The target is a SET domain-containing protein from a Candidatus Lokiarchaeota archaeon.

Target sequence: MPYKEIPYNKSSYNPIEEYAEVKTSDIHGLGLFAKRMIPKNTIWWHARPKDVLIVSKEQFLTLENSKRSTLIKNYIHSLLTYSYYERELDALIFCLDDSRYVNHSFTANSGAAKDETGFRAMALRDIQAGEEITEDYSKYTLCSWLTKYKEYFDPCCW

Starting minibinder sequence: MRFKKRSDDDDEDDPEIDDLLMEIMRLIHLILVIIEEKKEDGEDVDEIEDRLQDILDSAPSNDMDDLEIIAEELEEFLEELTD

In silico complex, binder last:
């Protein structure tokens, strides 16, 4: 990886543990819900090294070339389901923690913080206790080397 | 870009298998990081890549027992690479 230092959360604590819980969603399957009121501009998620995997283009293509393996097919499906693209790294950020359950809304209450990478999530307005936390998937940069997986990017399937 | 999780019917069927798959993905990733570091250092990684491919091709199913065997093979391989 070329080199900005990755802006990981260096504490043992990810705010998601205080602010959110996984529950059945009215949008899709499981979703992420506020356990307590989250004030506007609060960083409610900040990834530690253990919370994500950073998957480079080369790593992804190496896995894809092994596609005869059922295991690798399942890995690729999970990766495409639970990742987002980080332009500064030219890499997929595969979310391993409960943040992977954040569902889409065009009227989302959460979005990327002001930092240059997507390693923090911020409340865009007050999010009430019991309210589902959502993000607008259309506001994130598209990954140029995933165009053959366009069905994962189709808004009608979000 | 955050990808949308498709609504699959698997969420409730096999949570233990999902946890094991996440660990397997983590192990594969750690091996890929080592491969990348060795390439950056100018080392020949062909044998390491071939060995990884053989392990990944040997997984016949998503059955718990088969996945546990693959996880053990990946852990052993990772240990070899870090010795």
């Amino acid at each position: 990886m070329p080199y900005k230092e990755i802006p990981y959360n260096k504490s043992s604590y990810n705010p998601i543990e205080e602010y959110a819980e996984v529950k059945t969603s009215d949008i899709h399957g499981l979703g992420l819900f506020a356990k307590r009121m989250i004030p506007k501009n609060t960083i409610w998620w900040h990834a530690r090294p253990k919370d994500v995997l950073i998957v480079s283009k080369e790593q992804f293509l190496t896995l894809e070339n092994s596609k005869r393996s059922t295991l690798i097919k399942n890995y690729i499906h999970s990766l495409l389901t639970y990742s987002y693209y980080e332009r500064e790294l030219d890499a997929l950020i595969f979310c391993l923690d409960d943040s992977r359950y954040v569902n889409h809304s065009f009227t989302a209450n959460s979005g990327a913080a002001k930092d240059e990478t997507g390693f923090r999530a911020m409340a865009l307005r007050d999010i009430q206790a019991g309210e589902e936390i959502t993000e607008d998937y259309s506001k994130y940069t598209l990954c140029s080397w995933l165009t053959k997986y366009k069905e994962y990017f189709d808004p009608c399937c979000w | 870009m955050r990808f949308k999780k498709r609504s699959d019917d698997d969420d409730e069927d096999d949570p233990e298998i999902d946890d094991l798959l996440m660990e397997i993905m983590r192990l594969i990733h750690l091996i890929l990081v080592i491969i990348e570091e060795k390439k950056e250092d100018g080392e020949d990684v062909d044998e390491i890549e071939d060995r990884l491919q053989d392990i990944l091709d040997s997984a016949p199913s998503n059955d718990m027992d088969d996945l546990e065997i693959i996880a053990e093979e990946l852990e052993e391989f990772l240990e070899e690479l870090t010795d």

All structures and binding effects here are computed rather than measured, so experiments could show something different.

## Candidate 1: the N-terminus

What does M1G do at the tip of the binder's N-terminal loop? Predicted affinity is essentially unchanged, and the parent sequence stays. Met1 rests against the target's Leu142 and Phe153, whereas glycine, with no side chain, only grazes Thr81, Tyr82 and Phe153. The methionine's packing seems to contribute little.

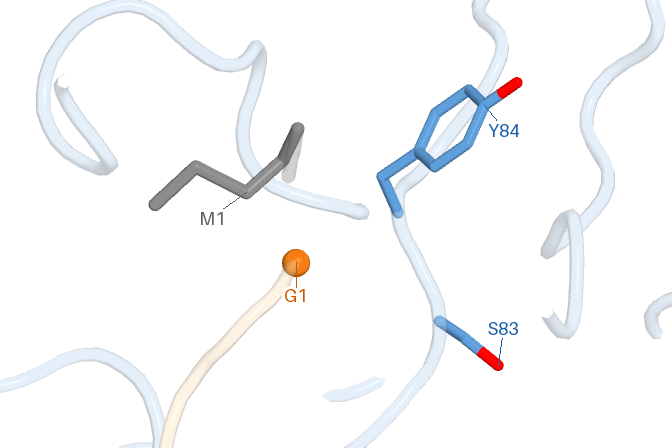
M1G near the target's Ser83 and Tyr84, with the old binder overlaid on the new pose, the old side chain gray, the new residue orange and target residues blue. In every panel, a dashed line is a polar contact in that particular model; the text goes by what most predictions agree on, which may be fewer bonds.

## Candidate 2: position 56

How does L56T fare in the binder's second helix? Predicted affinity increases greatly, and this becomes the parent sequence. Leu56 packs against the target's Ile72 and makes a backbone hydrogen bond to Ser69. Threonine keeps both and also meets Leu71. Its shorter, partly polar side chain may fit better where a polar target loop runs into a hydrophobic helix.

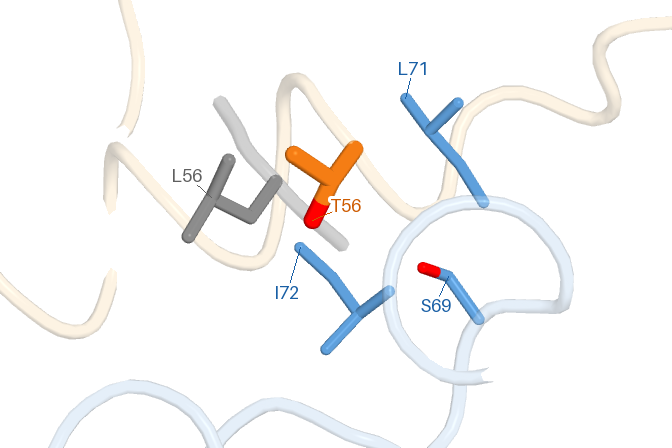
L56T with the target's Ser69, Leu71 and Ile72.

## Candidate 3: position 18

What follows from D18N, which removes a charge from the first helix? The calculation disfavors it, so it is dropped. Asp18 has no lasting contact, while asparagine hydrogen-bonds to the target's Arg100 and Tyr101. These new bonds do not explain the decline, though aspartate may offer a longer-range attraction to Arg100 that the neutral amide lacks.

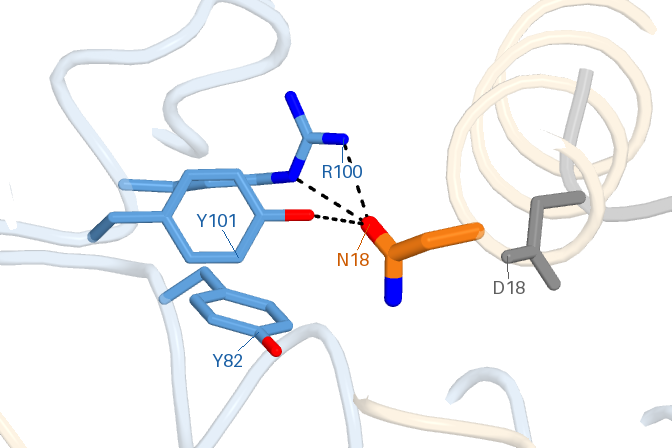
D18N with the target's Tyr82, Arg100 and Tyr101.

## Candidate 4: position 25

What is the effect of M25Y, midway along the first helix? It is predicted to boost binding and is carried forward. Met25 lies against the target's Tyr75 and Phe94, with a backbone hydrogen bond to Tyr75. Tyrosine preserves all of this and reaches Ser78 too. A broad, rigid ring plausibly covers this aromatic patch better than a flexible methionine does.

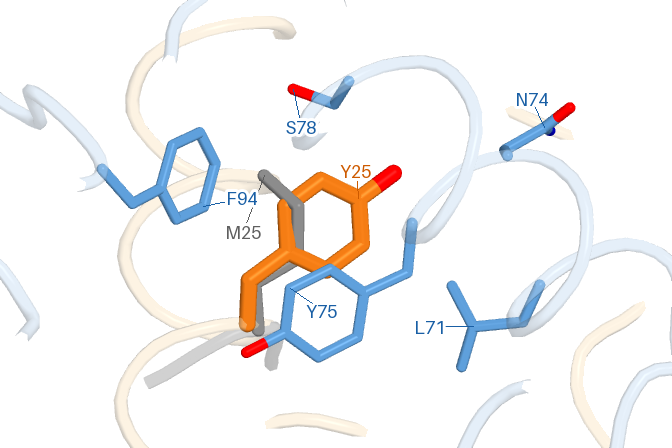
M25Y with the target's Leu71, Asn74, Tyr75, Ser78 and Phe94.

## Candidate 5: position 57

Does D57N matter in the second helix? The calculation registers no real difference, and Asp57 stays. Both aspartate and asparagine merely brush the target's Ser69, so in this pose the charge appears to have little to act on.

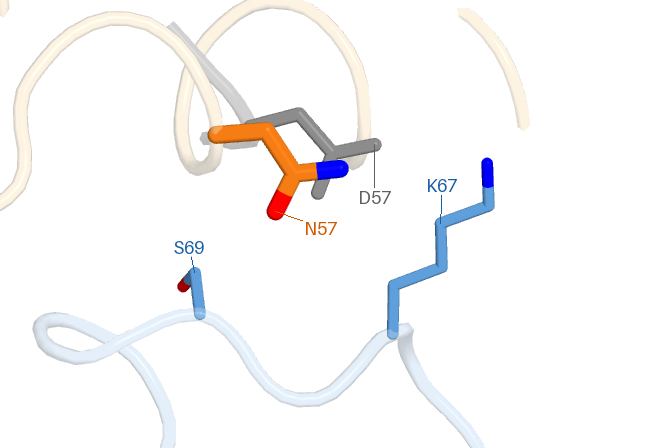
D57N with the target's Lys67 and Ser69.

## Candidate 6: positions 32, 36 and 58

What happens with L32A+E36Q+S58D? Predicted affinity holds about level, and none is kept. In the first helix, Leu32 packs on the target's Thr62 and Leu63, but alanine hardly reaches Leu63. Glu36 hydrogen-bonds to the target's Gln59 and lies against Glu58, while glutamine settles on Thr62 instead. Loop residue 58 goes from no contact to skimming the target's Thr70. Elsewhere, binder Asp18 gains a hydrogen bond to target Tyr101, so gains and losses may cancel.

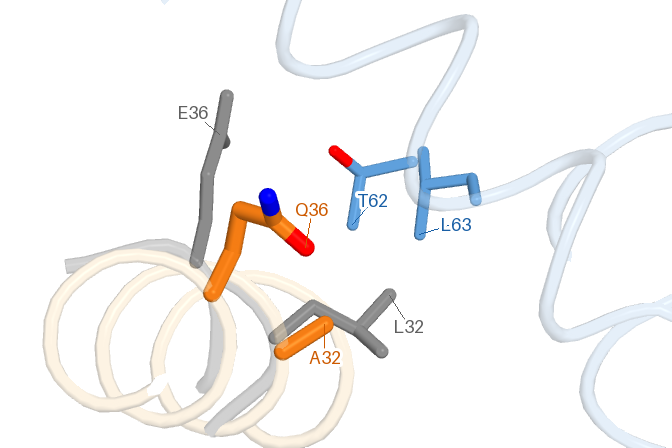
E36Q and L32A with the target's Thr62 and Leu63, the old binder overlaid on the new pose.

## Candidate 7: positions 1 and 4

How does the N-terminal loop respond to M1L+K4F? The pair is predicted to bind about as well as the parent sequence, which stands. Residue 1 moves from the target's Tyr137 and Tyr140 to Trp45, Tyr84 and Ser99, adding a backbone hydrogen bond to Glu135. Phenylalanine gives up Lys4's packing on the target's His28 and Tyr137 and its hydrogen bond to Asn103, but binder Lys5 takes over at His28 and Asn103. The loop seems to have several comparable resting places.

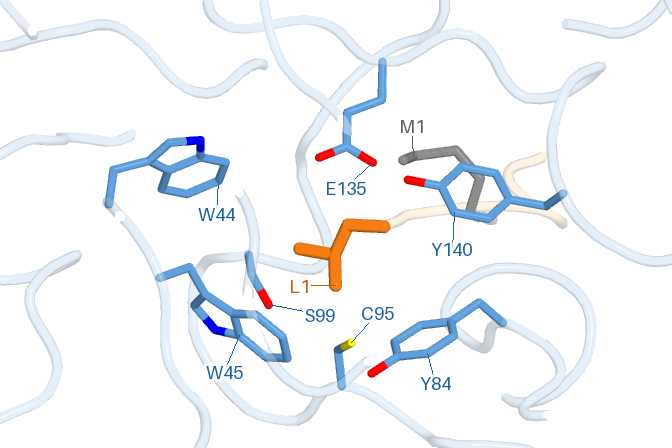
M1L with target residues including Trp45, Tyr84, Ser99 and Glu135.

## Candidate 8: positions 10, 61 and 63

What comes of D10I+S61P+D63N, all in binder loops? The calculation favors the set, which enters the parent sequence. None of the old residues holds a steady contact. Ile10 now packs against the target's Asn74 and Pro61 against Thr70 and Leu71, while Asn63 remains unengaged. Added nonpolar contact and a loop stiffened by proline could both help, but the substitutions' shares cannot be separated.

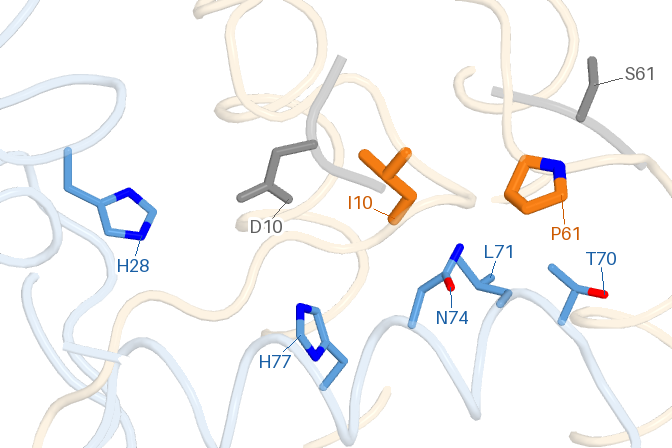
S61P and D10I with the target's His28, Thr70, Leu71, Asn74 and His77.

## Candidate 9: positions 1, 3 and 32

Where does M1F+F3Q+L32N lead? Predicted affinity barely moves, and the set is left behind. Residue 1 trades the target's Leu142 and Phe153 for Tyr84 and Tyr140. Phe3 sits among the target's Leu80, Thr81, Tyr152 and Phe153, whereas glutamine meets Tyr152 and Cys157. Asn32 only grazes the target's Thr62 and Leu63, where leucine packs along with Gln59. The contacts do not show why this loss of hydrophobic packing is tolerated.

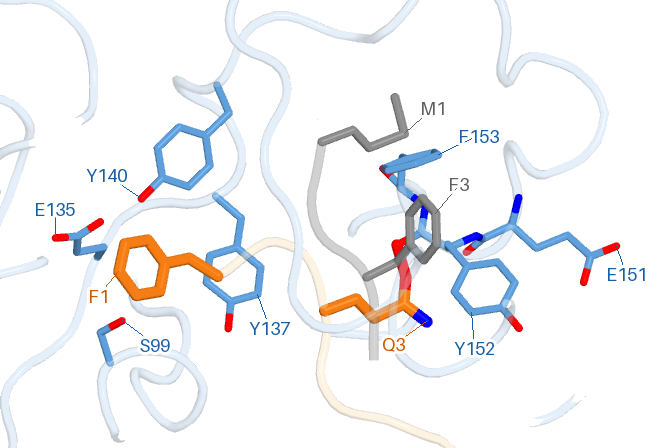
M1F and F3Q with target residues including Tyr140, Tyr152 and Phe153, the old binder overlaid on the new pose.

## Candidate 10: position 24

What does a charge do in the first helix, as in I24E? It is about neutral in the calculation, so isoleucine remains. Ile24 packs on the target's Leu71, which glutamate scarcely touches. Binder Tyr25 and Ile28 pick up contact with that leucine, perhaps making up the difference.

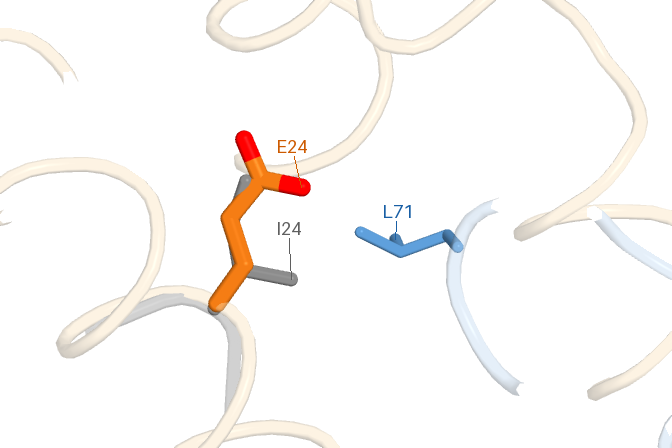
I24E with the target's Leu71.

## Candidate 11: positions 4 and 53

How does K4L+Q53E compare with the parent sequence? It is predicted to bind better and replaces it. Lys4 leans on the target's His28, while leucine finds no steady partner. In the second helix, Gln53 only skims the target's Ser66, Arg68 and Ser69. Glutamate forms a salt bridge with Arg68 and hydrogen-bonds to Ser66 and to the backbone of Lys67, Arg68 and Ser69. Binder Asp54 and Asp57 now pair with Arg68 as well.

A carboxylate suits a loop offering positive charge and backbone NH groups. That makes Q53E the likelier contributor, although it is not tested alone.

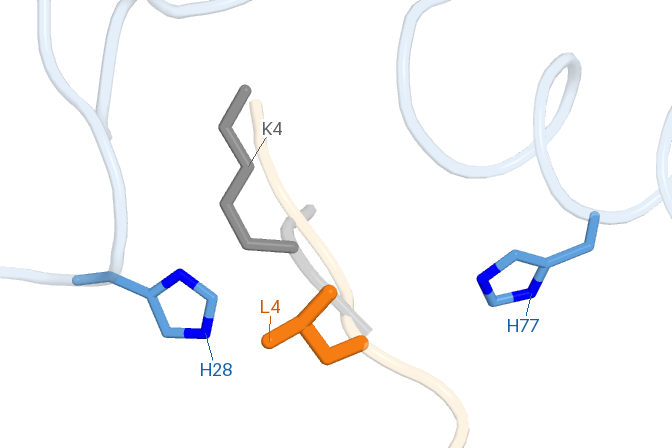
K4L with the target's His28 and His77, the old binder overlaid on the new pose.

## Candidate 12: positions 32 and 36

What does L32A+E36Q do in the current parent sequence? Predicted affinity decreases, and the pair is discarded. Alanine gives up Leu32's packing on the target's Gln59, Thr62 and Leu63. Glutamine rests on Thr62, without Glu36's hydrogen bonds to the target's Ser56 and Gln59. The pose shifts, and binder Tyr25 and Glu53 lose hydrogen bonds to target Tyr75 and Ser66, respectively. The contrast with candidate 6 may reflect the changed parent sequence or the absence of S58D.

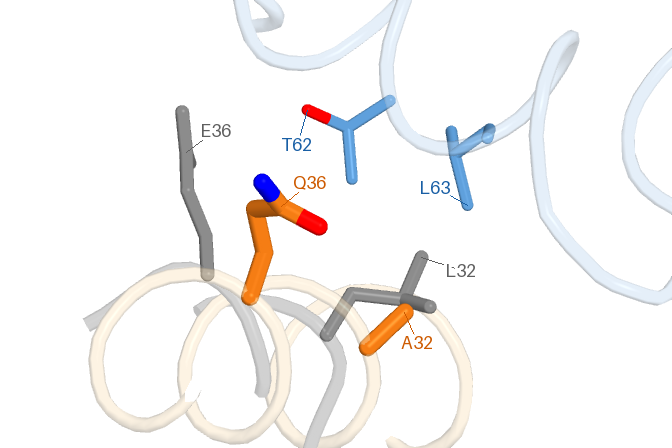
E36Q and L32A with the target's Thr62 and Leu63, the old binder overlaid on the new pose.

## Candidate 13: positions 29 and 58

What is the result of H29Q+S58D? The pair is predicted to diminish binding and is not kept. In the first helix, Gln29 retains histidine's packing on the target's Leu53 and Val55 and adds hydrogen bonds to Gln59 and Tyr75. Loop residue 58 has no steady contact before or after. However, binder Tyr25 loses its backbone bond to target Tyr75, and binder Asp54 its salt bridge to target Arg68. These losses may outweigh the gains, though neither substitution can be singled out.

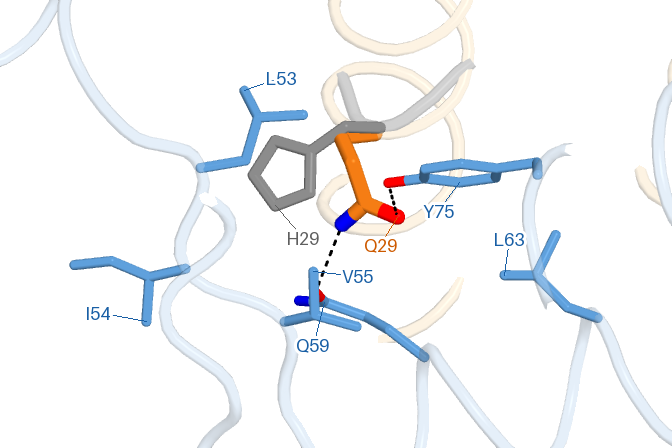
H29Q with target residues including Leu53, Val55, Gln59 and Tyr75.

## Candidate 14: position 32

What does L32A do alone? This candidate is predicted to bind worse, so leucine stays. Alanine is too short to fill Leu32's place against the target's Gln59, Thr62 and Leu63. Binder Glu36 also loses its hydrogen bonds to target Ser56 and Gln59, and binder Tyr25 its bond to target Tyr75. Leucine probably helps seat this helix, although candidates 6 and 9 tolerate its loss alongside other substitutions in earlier parent sequences.

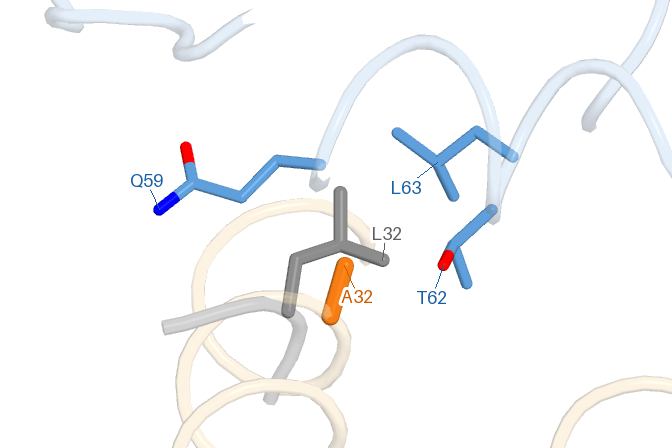
L32A with the target's Gln59, Thr62 and Leu63.

## Candidate 15: positions 1 and 29

How does M1G+H29Q turn out? Predicted affinity stays much the same, and the parent sequence is retained. As the pose shifts, residue 1 exchanges packing on the target's Tyr137 for a backbone hydrogen bond with Thr141. Gln29 keeps histidine's contacts with the target's Leu53 and Val55 and again bonds to Gln59 and Tyr75, while binder Tyr25 again loses its backbone bond. That exchange alone is therefore unlikely to explain candidate 13.

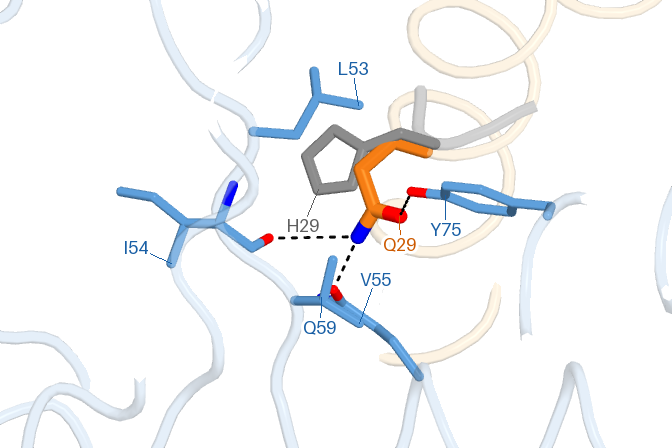
H29Q with the target's Leu53, Ile54, Val55, Gln59 and Tyr75.

## Candidate 16: positions 3, 53 and 54

What does F3M+E53K+D54W bring? It is disfavored by the calculation and set aside. Phe3 has only glancing contacts, while methionine packs on the target's Cys157. Lys53 still touches the target's Ser66 but loses glutamate's hydrogen bonds and salt bridge. Trp54 finds no partner in place of aspartate's bridge to target Arg68. Dismantling the acidic cluster and putting a positive charge near that arginine is the likeliest cause.

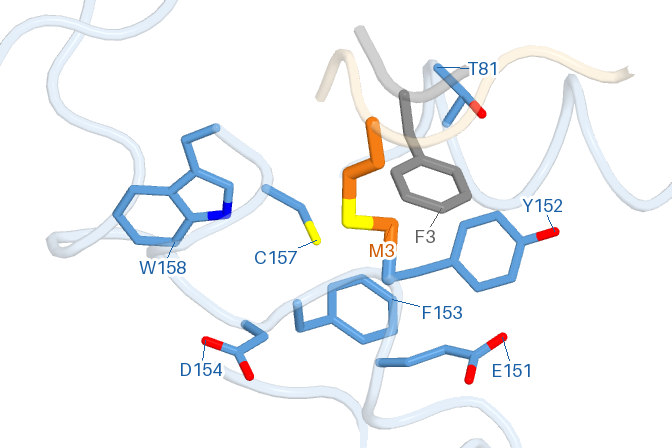
F3M with target residues including Tyr152, Cys157 and Trp158.

## Candidate 17: position 39

Does K39R make a difference near the end of the first helix? It leaves predicted binding about where it is and is not adopted. Lys39 barely reaches the target's Thr62, whereas arginine hydrogen-bonds to it. Such a bond at the rim may gain little over bonding to water.

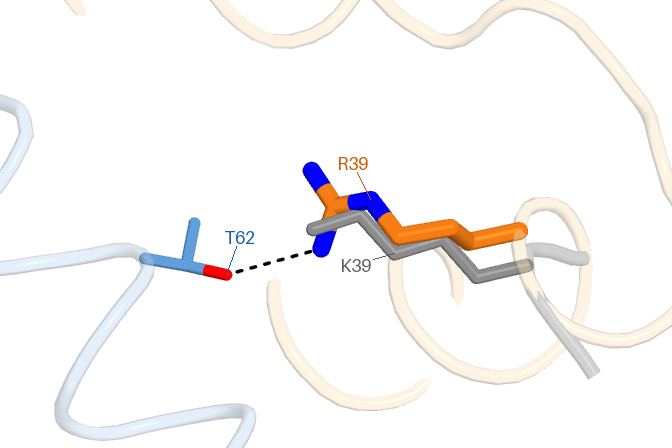
K39R with the target's Thr62.

## Candidate 18: positions 4 and 53

What happens under L4I+E53K? Predicted affinity decreases, and the parent sequence is unchanged. Unlike the unengaged Leu4, isoleucine packs on the target's Leu80, Thr81, Tyr152 and Phe153 and forms a backbone hydrogen bond with Thr81. Lys53, however, keeps none of glutamate's contacts with the target's Ser66 to Ser69 loop. The pose shifts, and binder Asp54 and Thr56 lose their links to target Arg68 and Ser69. As in candidate 16, the charge reversal is the probable cause.

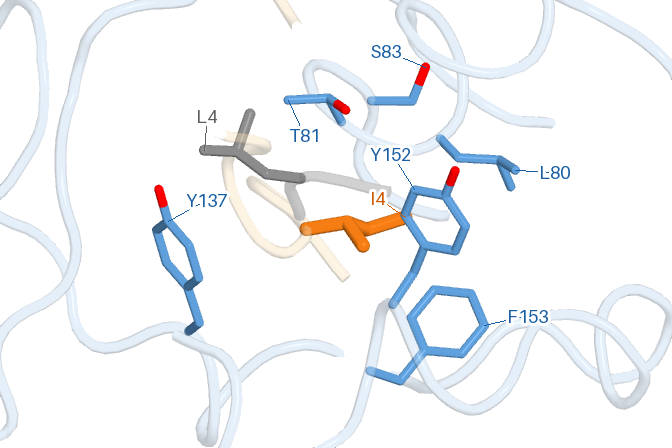
L4I with target residues including Leu80, Thr81, Tyr152 and Phe153, the old binder overlaid on the new pose.

## The resulting design

The best design is candidate 11, carrying K4L+D10I+M25Y+Q53E+L56T+S61P+D63N. It is predicted to bind far better than the starting minibinder, with a confidently modelled interface.

Final sequence: MRFLKRSDDIDEDDPEIDDLLMEIYRLIHLILVIIEEKKEDGEDVDEIEDRLEDITDSAPPNNMDDLEIIAEELEEFLEELTD

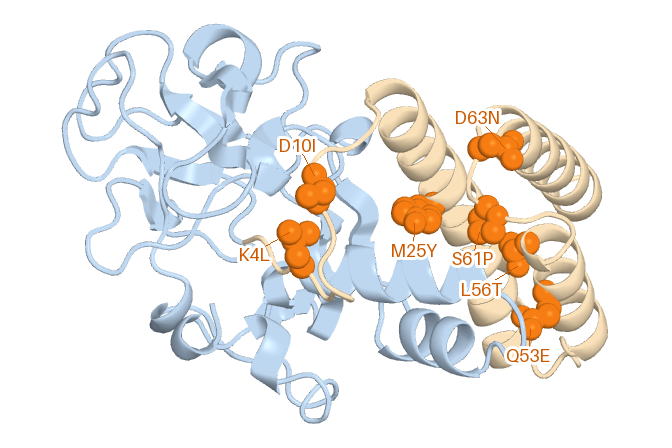
The final complex, with the target pale blue, the binder pale orange and side chains that differ from the start as orange spheres.

## What this target wants

Along the binder's first helix, the predictions favor an aromatic tyrosine at 25 against the target's Tyr75, Ser78 and Phe94, and a sizeable hydrophobic leucine at 32 against Gln59, Thr62 and Leu63. Binder Met22, His29 and Glu36 extend this face with packing and hydrogen bonds.

In the second helix, they favor a small threonine at 56 beside the target's Ser69, Leu71 and Ile72, and acidic residues around target Arg68, chiefly Glu53 with Asp54 and Asp57 alongside. Binder Pro61 adds packing on target Thr70 and Leu71, though it is favored only as part of a set.

The calculations argue against lysine at binder position 53, alanine at 32 in the final design, and asparagine in place of Asp18. They show little to gain from reworking the N-terminal tip or from the substitutions tried at 24 and 39, and an added hydrogen bond does not by itself mean better predicted binding.